# A nanobody against an Asp23/Gls24 family protein

A leucine at the end of a strand formed the centre of this binding site, with two of the nanobody's loops gathered around it. It belonged to the target, an Asp23/Gls24 family envelope stress response protein from Micrococcales, whose sequence here may represent a single domain.

Target sequence: MPSYRVTAAIGLLQPGVAAPDVLPQAVAVAESMTTVEAHDVAVVRGQARVTVRFQADDDQTARRVGWAVLARLDELADISGRSVTRRFGSRWYPVRAQT

Starting nanobody: QVQLQESGGGLVQAGGSLTLSCAVSGLISSIYGMGWFRQAPGKEREFVAAIGSIAGKTYYTDSVKGRFTISRDNAKNTVFLQMNSLKPEDTAVYYCAADTDVLYGGADSEEGYDYWGQGTQVTVSS

Here is the predicted structure of the unmutated complex.
Amino acid sequence: MPSYRVTAAIGLLQPGVAAPDVLPQAVAVAESMTTVEAHDVAVVRGQARVTVRFQADDDQTARRVGWAVLARLDELADISGRSVTRRFGSRWYPVRAQT
Amino acid sequence: QVQLQESGGGLVQAGGSLTLSCAVSGLISSIYGMGWFRQAPGKEREFVAAIGSIAGKTYYTDSVKGRFTISRDNAKNTVFLQMNSLKPEDTAVYYCAADTDVLYGGADSEEGYDYWGQGTQVTVSS
Repeated sequence: MPSYRVTAAIGLLQPGVAAPDVLPQAVAVAESMTTVEAHDVAVVRGQARVTVRFQADDDQTARRVGWAVLARLDELADISGRSVTRRFGSRWYPVRAQT
Repeated sequence: QVQLQESGGGLVQAGGSLTLSCAVSGLISSIYGMGWFRQAPGKEREFVAAIGSIAGKTYYTDSVKGRFTISRDNAKNTVFLQMNSLKPEDTAVYYCAADTDVLYGGADSEEGYDYWGQGTQVTVSS
């Protein structure tokens, strides 16, 4: 089953949101829809980034999962750098818009 | 090393409008968000509004929603608070604050803001 990854940069959190709760809430959305393979919060060049890796049958399903995760993150914080990627071998490629 | 300078405070009648400005200088690239807080006499300082730096998302305390608008002019490194339909209970010293800490806490948490202006007085007469 193909592996996909959704990523966003995280900025100022919504009032009342605690920083440790952000990743678990994003993961919970993905887990409600598919198998989550991994998740991480890392600081890259002074910017916090959330990543959730998950399984999906195809790009359309992956876009739905990725969008749901990103929507949840947007409820919790100021976010940018939204991406959904698919693993092919050792590399990750952007999920294309449906042609 | 961020410096903040508020301006635009003053006396205004209830129902009136006022625009506060916060000029930002120093290491601006480290800022994740900007906030406005206010402190009325005899009360604790409270959250008013905030704007995120990476996408410009805005947050407001309930009592000012629909009346106040926070905005940012990146070319001028200035954050604004447009205050409309002012009420006597809006009377306070207004403080501008900057958050340079990664994932410290919510926009309403004073502890997440590590740089503060000196404050500007807003007085709303009935």

Every structure and every effect on binding was computed, not measured. Numbering runs sequentially along each chain and follows no antibody scheme.

The central leucine was the target's Leu12. In the starting model, the binder's CDR2 lay across the target's strand segments Ala9 to Leu12 and Ala77 to Ser80. CDR3 followed the target's loop from Leu13 to Val17 and also reached its Ala48. A script chose the changes, and each variant was built on and compared with the best design so far, called the reference, initially the starting nanobody.

## A50Y

The A50Y variant was a far poorer predicted binder and was discarded. The binder's Ala50, in CDR2, had only grazed the target's Leu12, and with tyrosine there the complex could not be modelled reliably. A light contact need not mean spare room, and the ring may have been too large for the space.

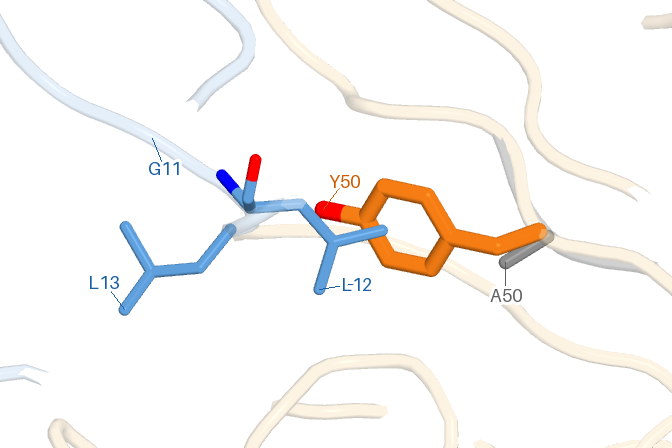
A50Y laid onto the reference pose, with the old side chain in gray, the new one in orange and the target's Gly11, Leu12 and Leu13 in blue. Dashes in these pictures mark polar contacts in a single prediction; the description keeps to bonds found in a majority of the models.

## G56N, G105V and A107L

With G56N, G105V and A107L together, computed binding went down sharply, and the reference stood. The binder's Gly56 had lightly touched the target's Asp78, as Gly105 had its Leu13 and Val17. Ala107, in CDR3, had rested on the target's Leu12 and Pro15 and shared a main-chain hydrogen bond with Leu13. A bulky leucine could have pushed those backbones apart, but no dependable pose emerged and no single change could be blamed.

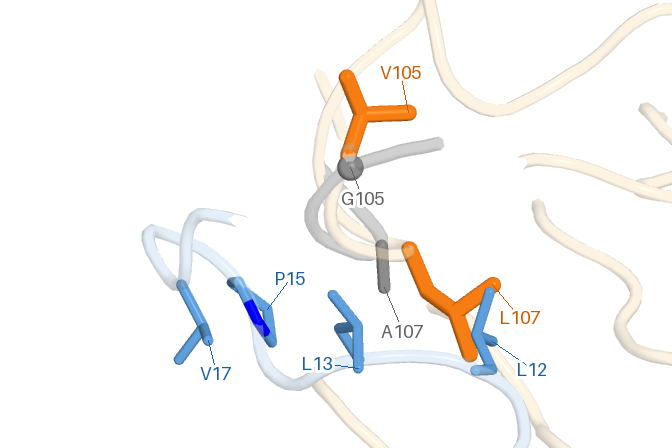
A107L and G105V laid onto the reference pose, beside the target's Leu12, Leu13, Pro15 and Val17.

## G52I

G52I was predicted to bind much more weakly and was not kept. The binder's Gly52 had sat in CDR2 just within reach of the target's Leu12 and Asp78. Having no side chain, glycine lets a loop lie close to its partner. Branched isoleucine probably prevented this, though the variant's own pose was uncertain.

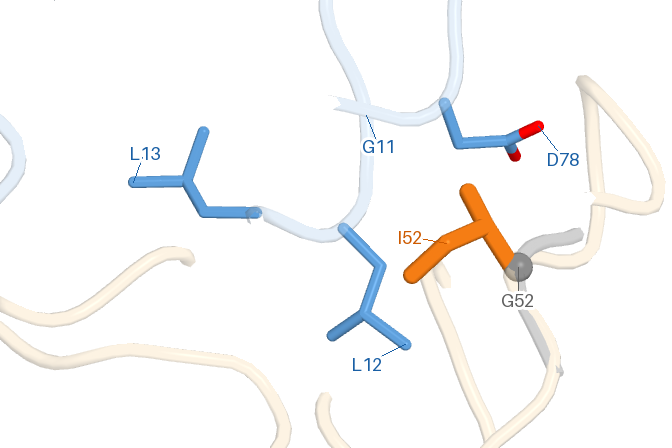
G52I superimposed on the reference pose, with the target's Gly11, Leu12, Leu13 and Asp78.

## G52Y

The modelled interface deteriorated severely with G52Y, so the glycine stayed. Its faint contacts with the target's Leu12 and Asp78 gave way to no credible arrangement. A flat ring fared as poorly as a branched chain, which suggested that the difficulty was bulk rather than shape.

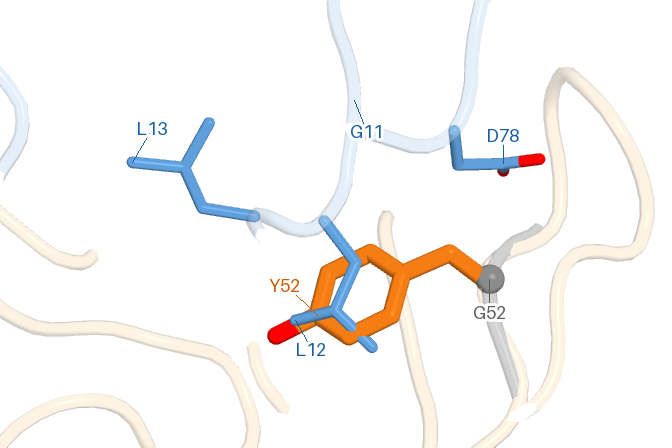
G52Y laid onto the reference pose, near the target's Gly11, Leu12, Leu13 and Asp78.

## I51W, G52K and Y113I

Combining I51W, G52K and Y113I gave a much poorer predicted binder, which was set aside. The binder's Ile51 and Gly52 in CDR2 and Tyr113 in CDR3 had all brushed the target's Leu12, and their replacements could not be placed with confidence. Losing Gly52 might have been enough, given the single changes there, but the other two may have contributed.

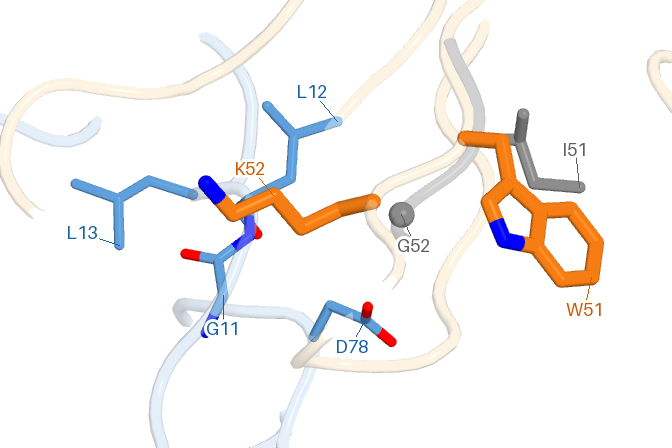
G52K and I51W superimposed on the reference pose, with the target's Gly11, Leu12, Leu13 and Asp78.

## K57N

Computed binding fell steeply with K57N, and the lysine was retained. From CDR2, Lys57 had formed a salt bridge with the target's Asp74 and hydrogen bonds to the backbone of Asp74 and Ala77. It had also lain against the target's Asp78 and bonded to it through its own main chain. The variant had no reliable pose. Asparagine, short and neutral, presumably lacked both the reach and the charge for this acidic patch.

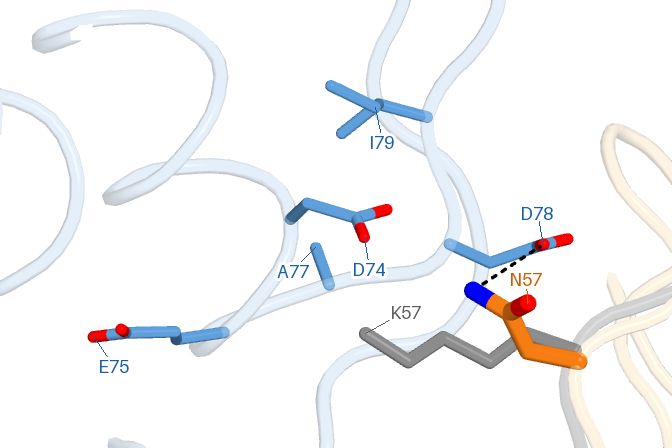
K57N with the target's Asp74, Glu75, Ala77, Asp78 and Ile79.

## A55E, G56T and D108S

The variant carrying A55E, G56T and D108S was predicted to bind far more weakly and was dropped. In CDR2, the backbone of Ala55 had hydrogen-bonded to the target's Asp78, which Gly56 just touched. In CDR3, Asp108 had engaged the target's Pro15 and Gly16. A glutamate near Asp78 could have been repelled, but with simultaneous changes and no trustworthy pose, the cause remained open.

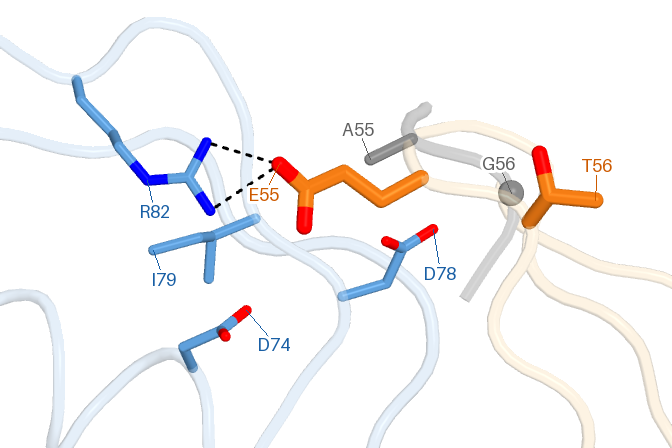
A55E and G56T beside the target's Asp74, Asp78, Ile79 and Arg82.

## L103M

L103M left computed binding essentially unchanged and was not adopted. The binder's Leu103, in CDR3, had packed against the target's Ile10, Leu13 and Ala48. Methionine kept Ile10 and Ala48 and traded Leu13 for Val22. This hydrophobic patch apparently accepted one nonpolar side chain about as well as another of similar size.

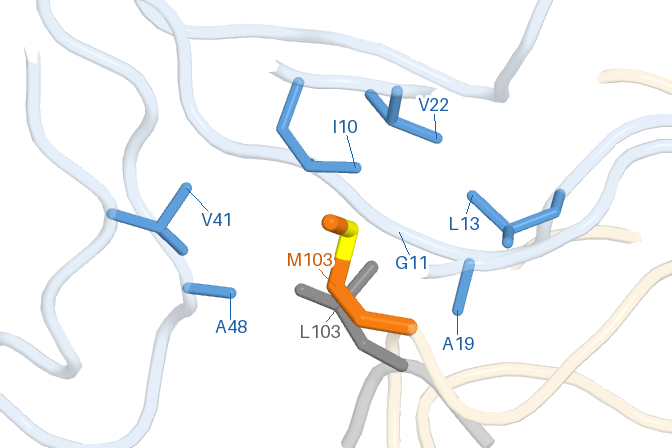
L103M among target residues including Ile10, Leu13, Val22 and Ala48.

## D108T

D108T made a far poorer predicted binder, leaving the reference in place. The binder's Asp108 had leaned on the target's Pro15 and hydrogen-bonded to the backbone of Gly16, whereas the threonine variant found no well-defined pose. A carboxylate is a good acceptor for a backbone amide, and a neutral hydroxyl on a shorter side chain probably could not stand in for it.

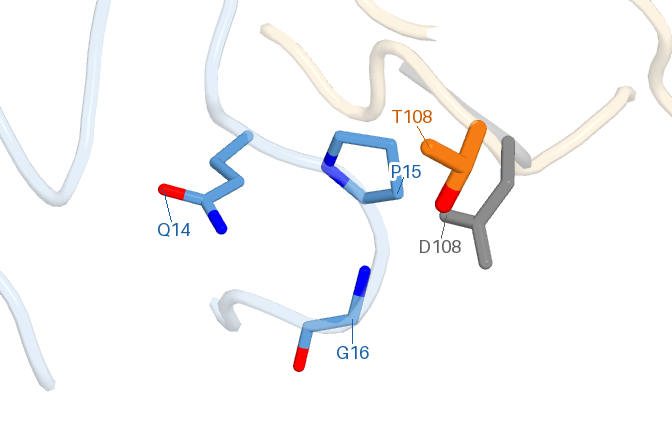
D108T laid onto the reference pose, next to the target's Gln14, Pro15 and Gly16.

## Y113H

With Y113H the modelled interface deteriorated, though less than in the earlier losses, and the change was rejected. The binder's Tyr113, late in CDR3, had made only a glancing contact with the target's Leu12, yet histidine left the pose uncertain. The contacts did not explain this. The tyrosine may have supported the shape of its own loop.

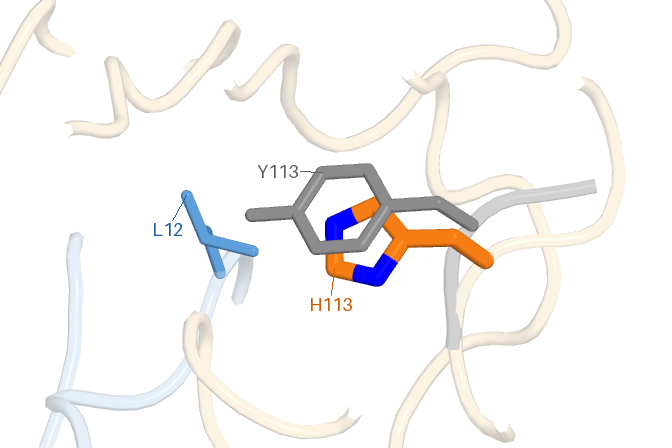
Y113H with the target's Leu12.

## D108I

D108I was predicted to bind much more weakly, and the aspartate stayed. An isoleucine side chain cannot hydrogen-bond to the target's Gly16, and no convincing complex was obtained. Together with D108T, this suggested that nonpolar contact with the target's Pro15 was no substitute for the carboxylate, although the branching common to both replacements may also have hurt.

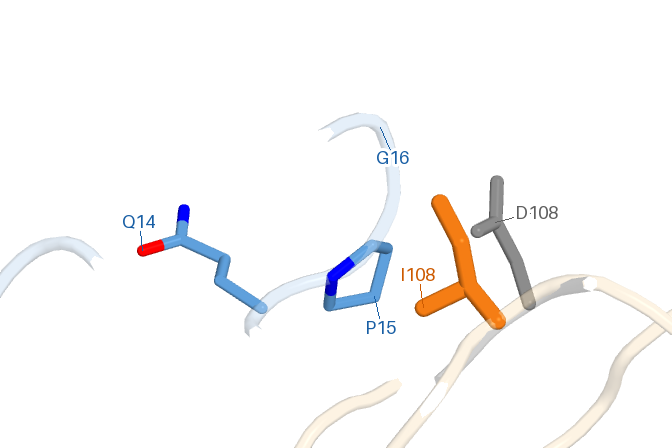
D108I superimposed on the reference pose, with the target's Gln14, Pro15 and Gly16.

## A50P

Computed binding went far down with A50P, which was not carried forward. Alanine's slight contact with the target's Leu12 was replaced by no reliable pose. Proline is much smaller than tyrosine, but it removes a backbone hydrogen-bond donor and restricts the chain. Position 50 thus seemed to need both a small side chain and an ordinary backbone.

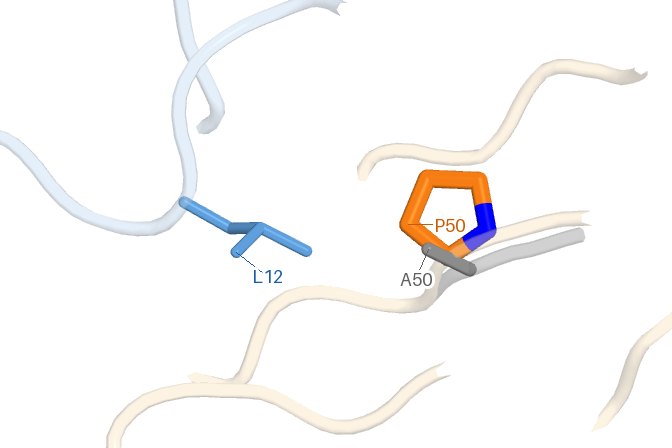
A50P laid onto the reference pose, beside the target's Leu12.

## I54Y

I54Y was a better predicted binder and became the reference. Like the isoleucine before it, this CDR2 tyrosine packed against the target's Ala9, Ile10, Gly11, Asp78, Ile79 and Ser80, and its backbone hydrogen-bonded to Asp78. Since the partners were the same, the gain may have come from a broad ring covering them more fully, as small residues leave strand backbone exposed. It came even though the binder's Leu103 lost its packing against the target's Ile10, Leu13 and Ala48.

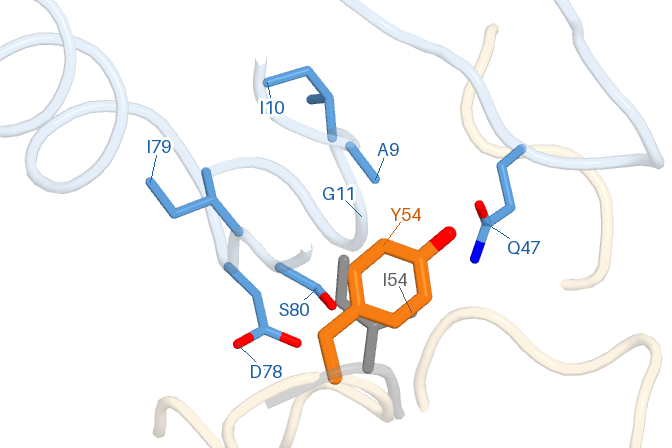
I54Y with the target's Ala9 to Gly11, Gln47 and Asp78 to Ser80.

## A55I

Adding A55I made the modelled interface deteriorate greatly, so the reference kept I54Y alone. The binder's Ala55 had bonded to the target's Asp78 through its backbone, which isoleucine could in principle also do, but the variant had no dependable pose. A branched side chain may have crowded or distorted the turn that presented this bond.

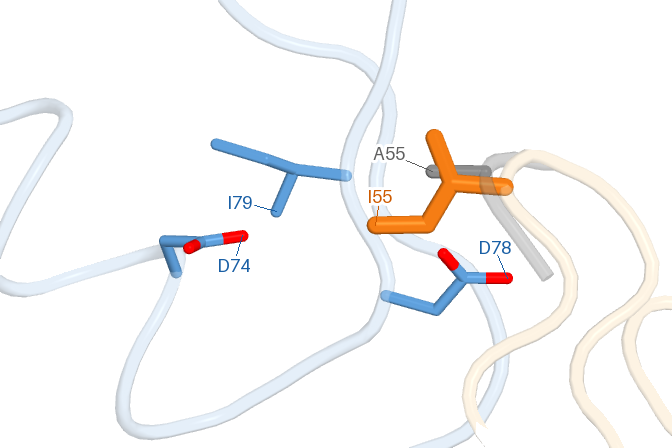
A55I near the target's Asp74, Asp78 and Ile79.

## D99R, L103F and G105D

The variant with D99R, L103F and G105D, all in CDR3, was predicted to bind far more tightly and became the reference, with Tyr54 retained. The binder's Arg99 packed against the target's Leu12, as the aspartate had. Leu103 had by now only skimmed the target's Ala19, whereas Phe103 settled against Ala19, Val41 and Ala48. Gly105 had grazed the target's Leu13 and Val17, whereas Asp105 rested on Ala18 and hydrogen-bonded to the backbone of Ala19.

Elsewhere, the binder's Tyr32 lost a hydrogen bond to the backbone of the target's Gly46 and gained packing against Leu12. Its Tyr54 reached the target's Gln47, and its Gly56 backbone bonded to Asp78.

Phenylalanine plausibly filled the hydrophobic patch better, and aspartate suits the start of a helix, where backbone amides such as that of the target's Ala19 lack partners. None of the three changes was tried alone, so the credit belonged to the set.

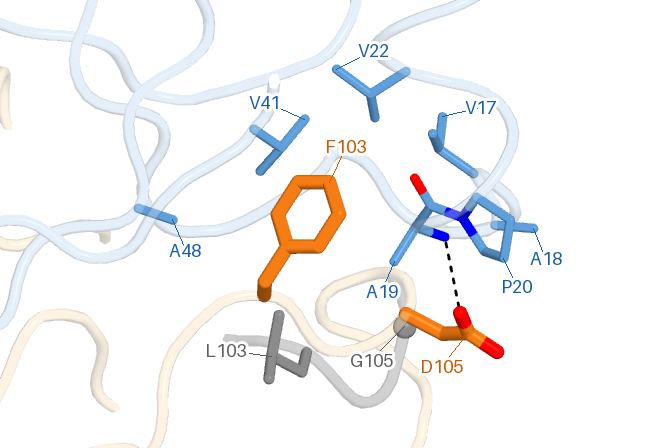
L103F and G105D with the target's Val17 to Pro20, Val22, Val41 and Ala48.

## G52F

G52F gave a much poorer predicted binder than the new reference and was discarded. The binder's Gly52 had still lain just against the target's Leu12 and Asp78, and phenylalanine left the complex without a credible pose. As with isoleucine and tyrosine, lack of room was the likeliest reason.

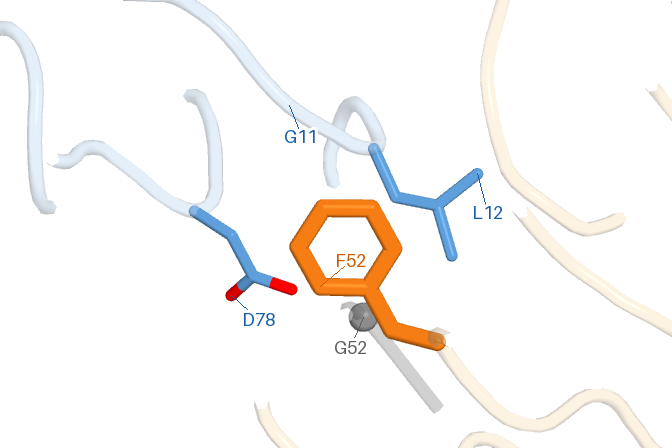
G52F beside the target's Gly11, Leu12 and Asp78.

## Y104R

Computed binding went up with Y104R, which joined the reference. At this CDR3 position, tyrosine and arginine alike made only marginal contact with the target's Leu13 and Ala19, so the contacts did not account for the gain. A positive charge might have helped to balance the binder's acidic loop.

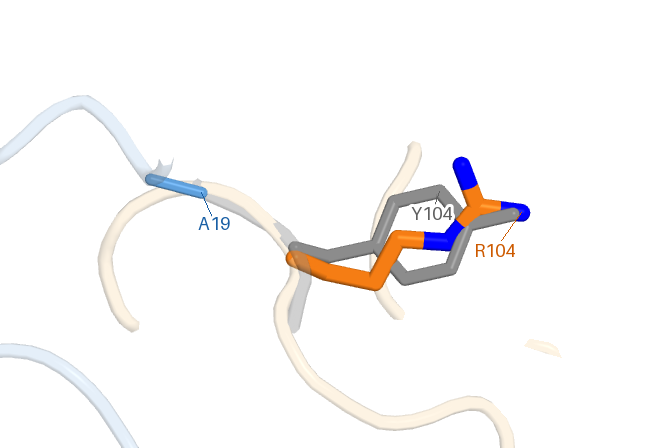
Y104R with the target's Ala19.

## Y59N

Y59N was predicted to bind far more weakly and was not kept. The binder's Tyr59, in CDR2, had stretched along the target's Leu12, Leu13, Gln14 and Pro15 and hydrogen-bonded to the backbone of Leu12. The variant could not be placed reliably. Asparagine was probably too short to make that bond, and it had no ring to lay against the loop.

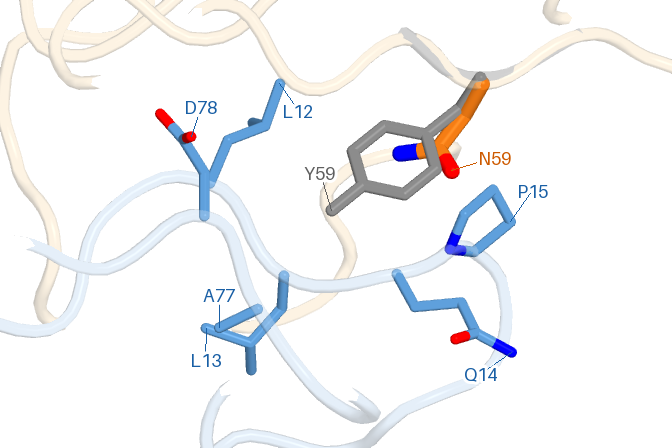
Y59N laid onto the reference pose, with the target's Leu12 to Pro15, Ala77 and Asp78.

## The design with I54Y, D99R, L103F, Y104R and G105D

The best design overall carried I54Y, D99R, L103F, Y104R and G105D. It was a far better predicted binder than the starting nanobody, and its interface was modelled with confidence.

Final nanobody: QVQLQESGGGLVQAGGSLTLSCAVSGLISSIYGMGWFRQAPGKEREFVAAIGSYAGKTYYTDSVKGRFTISRDNAKNTVFLQMNSLKPEDTAVYYCAARTDVFRDGADSEEGYDYWGQGTQVTVSS

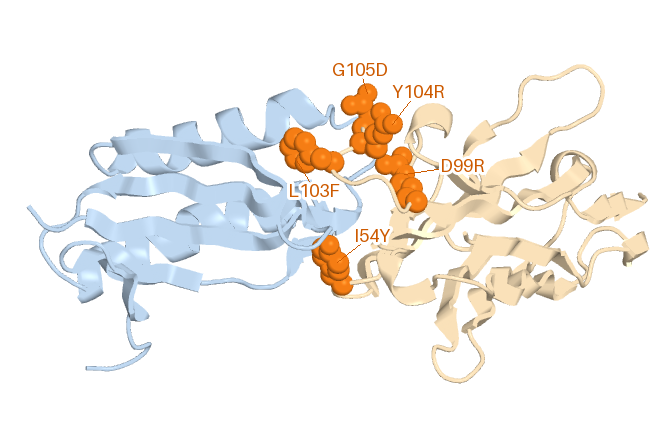
The whole final complex, with the target in pale blue, the binder in pale orange and the side chains that differ from the start as orange spheres.

## What the predictions favored

In CDR2, the predictions favored a turn whose backbone, from Ser53 to Lys57, hydrogen-bonded to the target's Asp78. They preferred an aromatic ring at binder position 54 across the target's two strands, a long positive side chain at 57 for its Asp74, and tyrosine at 59 along its Leu12 to Pro15.

In CDR3, they favored Arg99, Phe103 and Asp105 as a set. In the final model, the phenylalanine lay in the target's hydrophobic patch of Ile10, Ala19, Val22, Val41 and Ala48, and the aspartate bonded to the backbone of Ala19. The binder's Gly106 and Ala107 paired with the main chain of the target's loop, and position 108 was best served by a carboxylate for the target's Gly16. Arg104 and Tyr113 were preferred for reasons the contacts did not show.

The changes to avoid were those that shortened the binder's Lys57 or Tyr59, removed the carboxylate of Asp108, or put bulky or rigid residues in place of Ala50, Gly52 or Ala55. These small residues made little side-chain contact, and their value probably lay in letting the rest of the loop lie close to the target.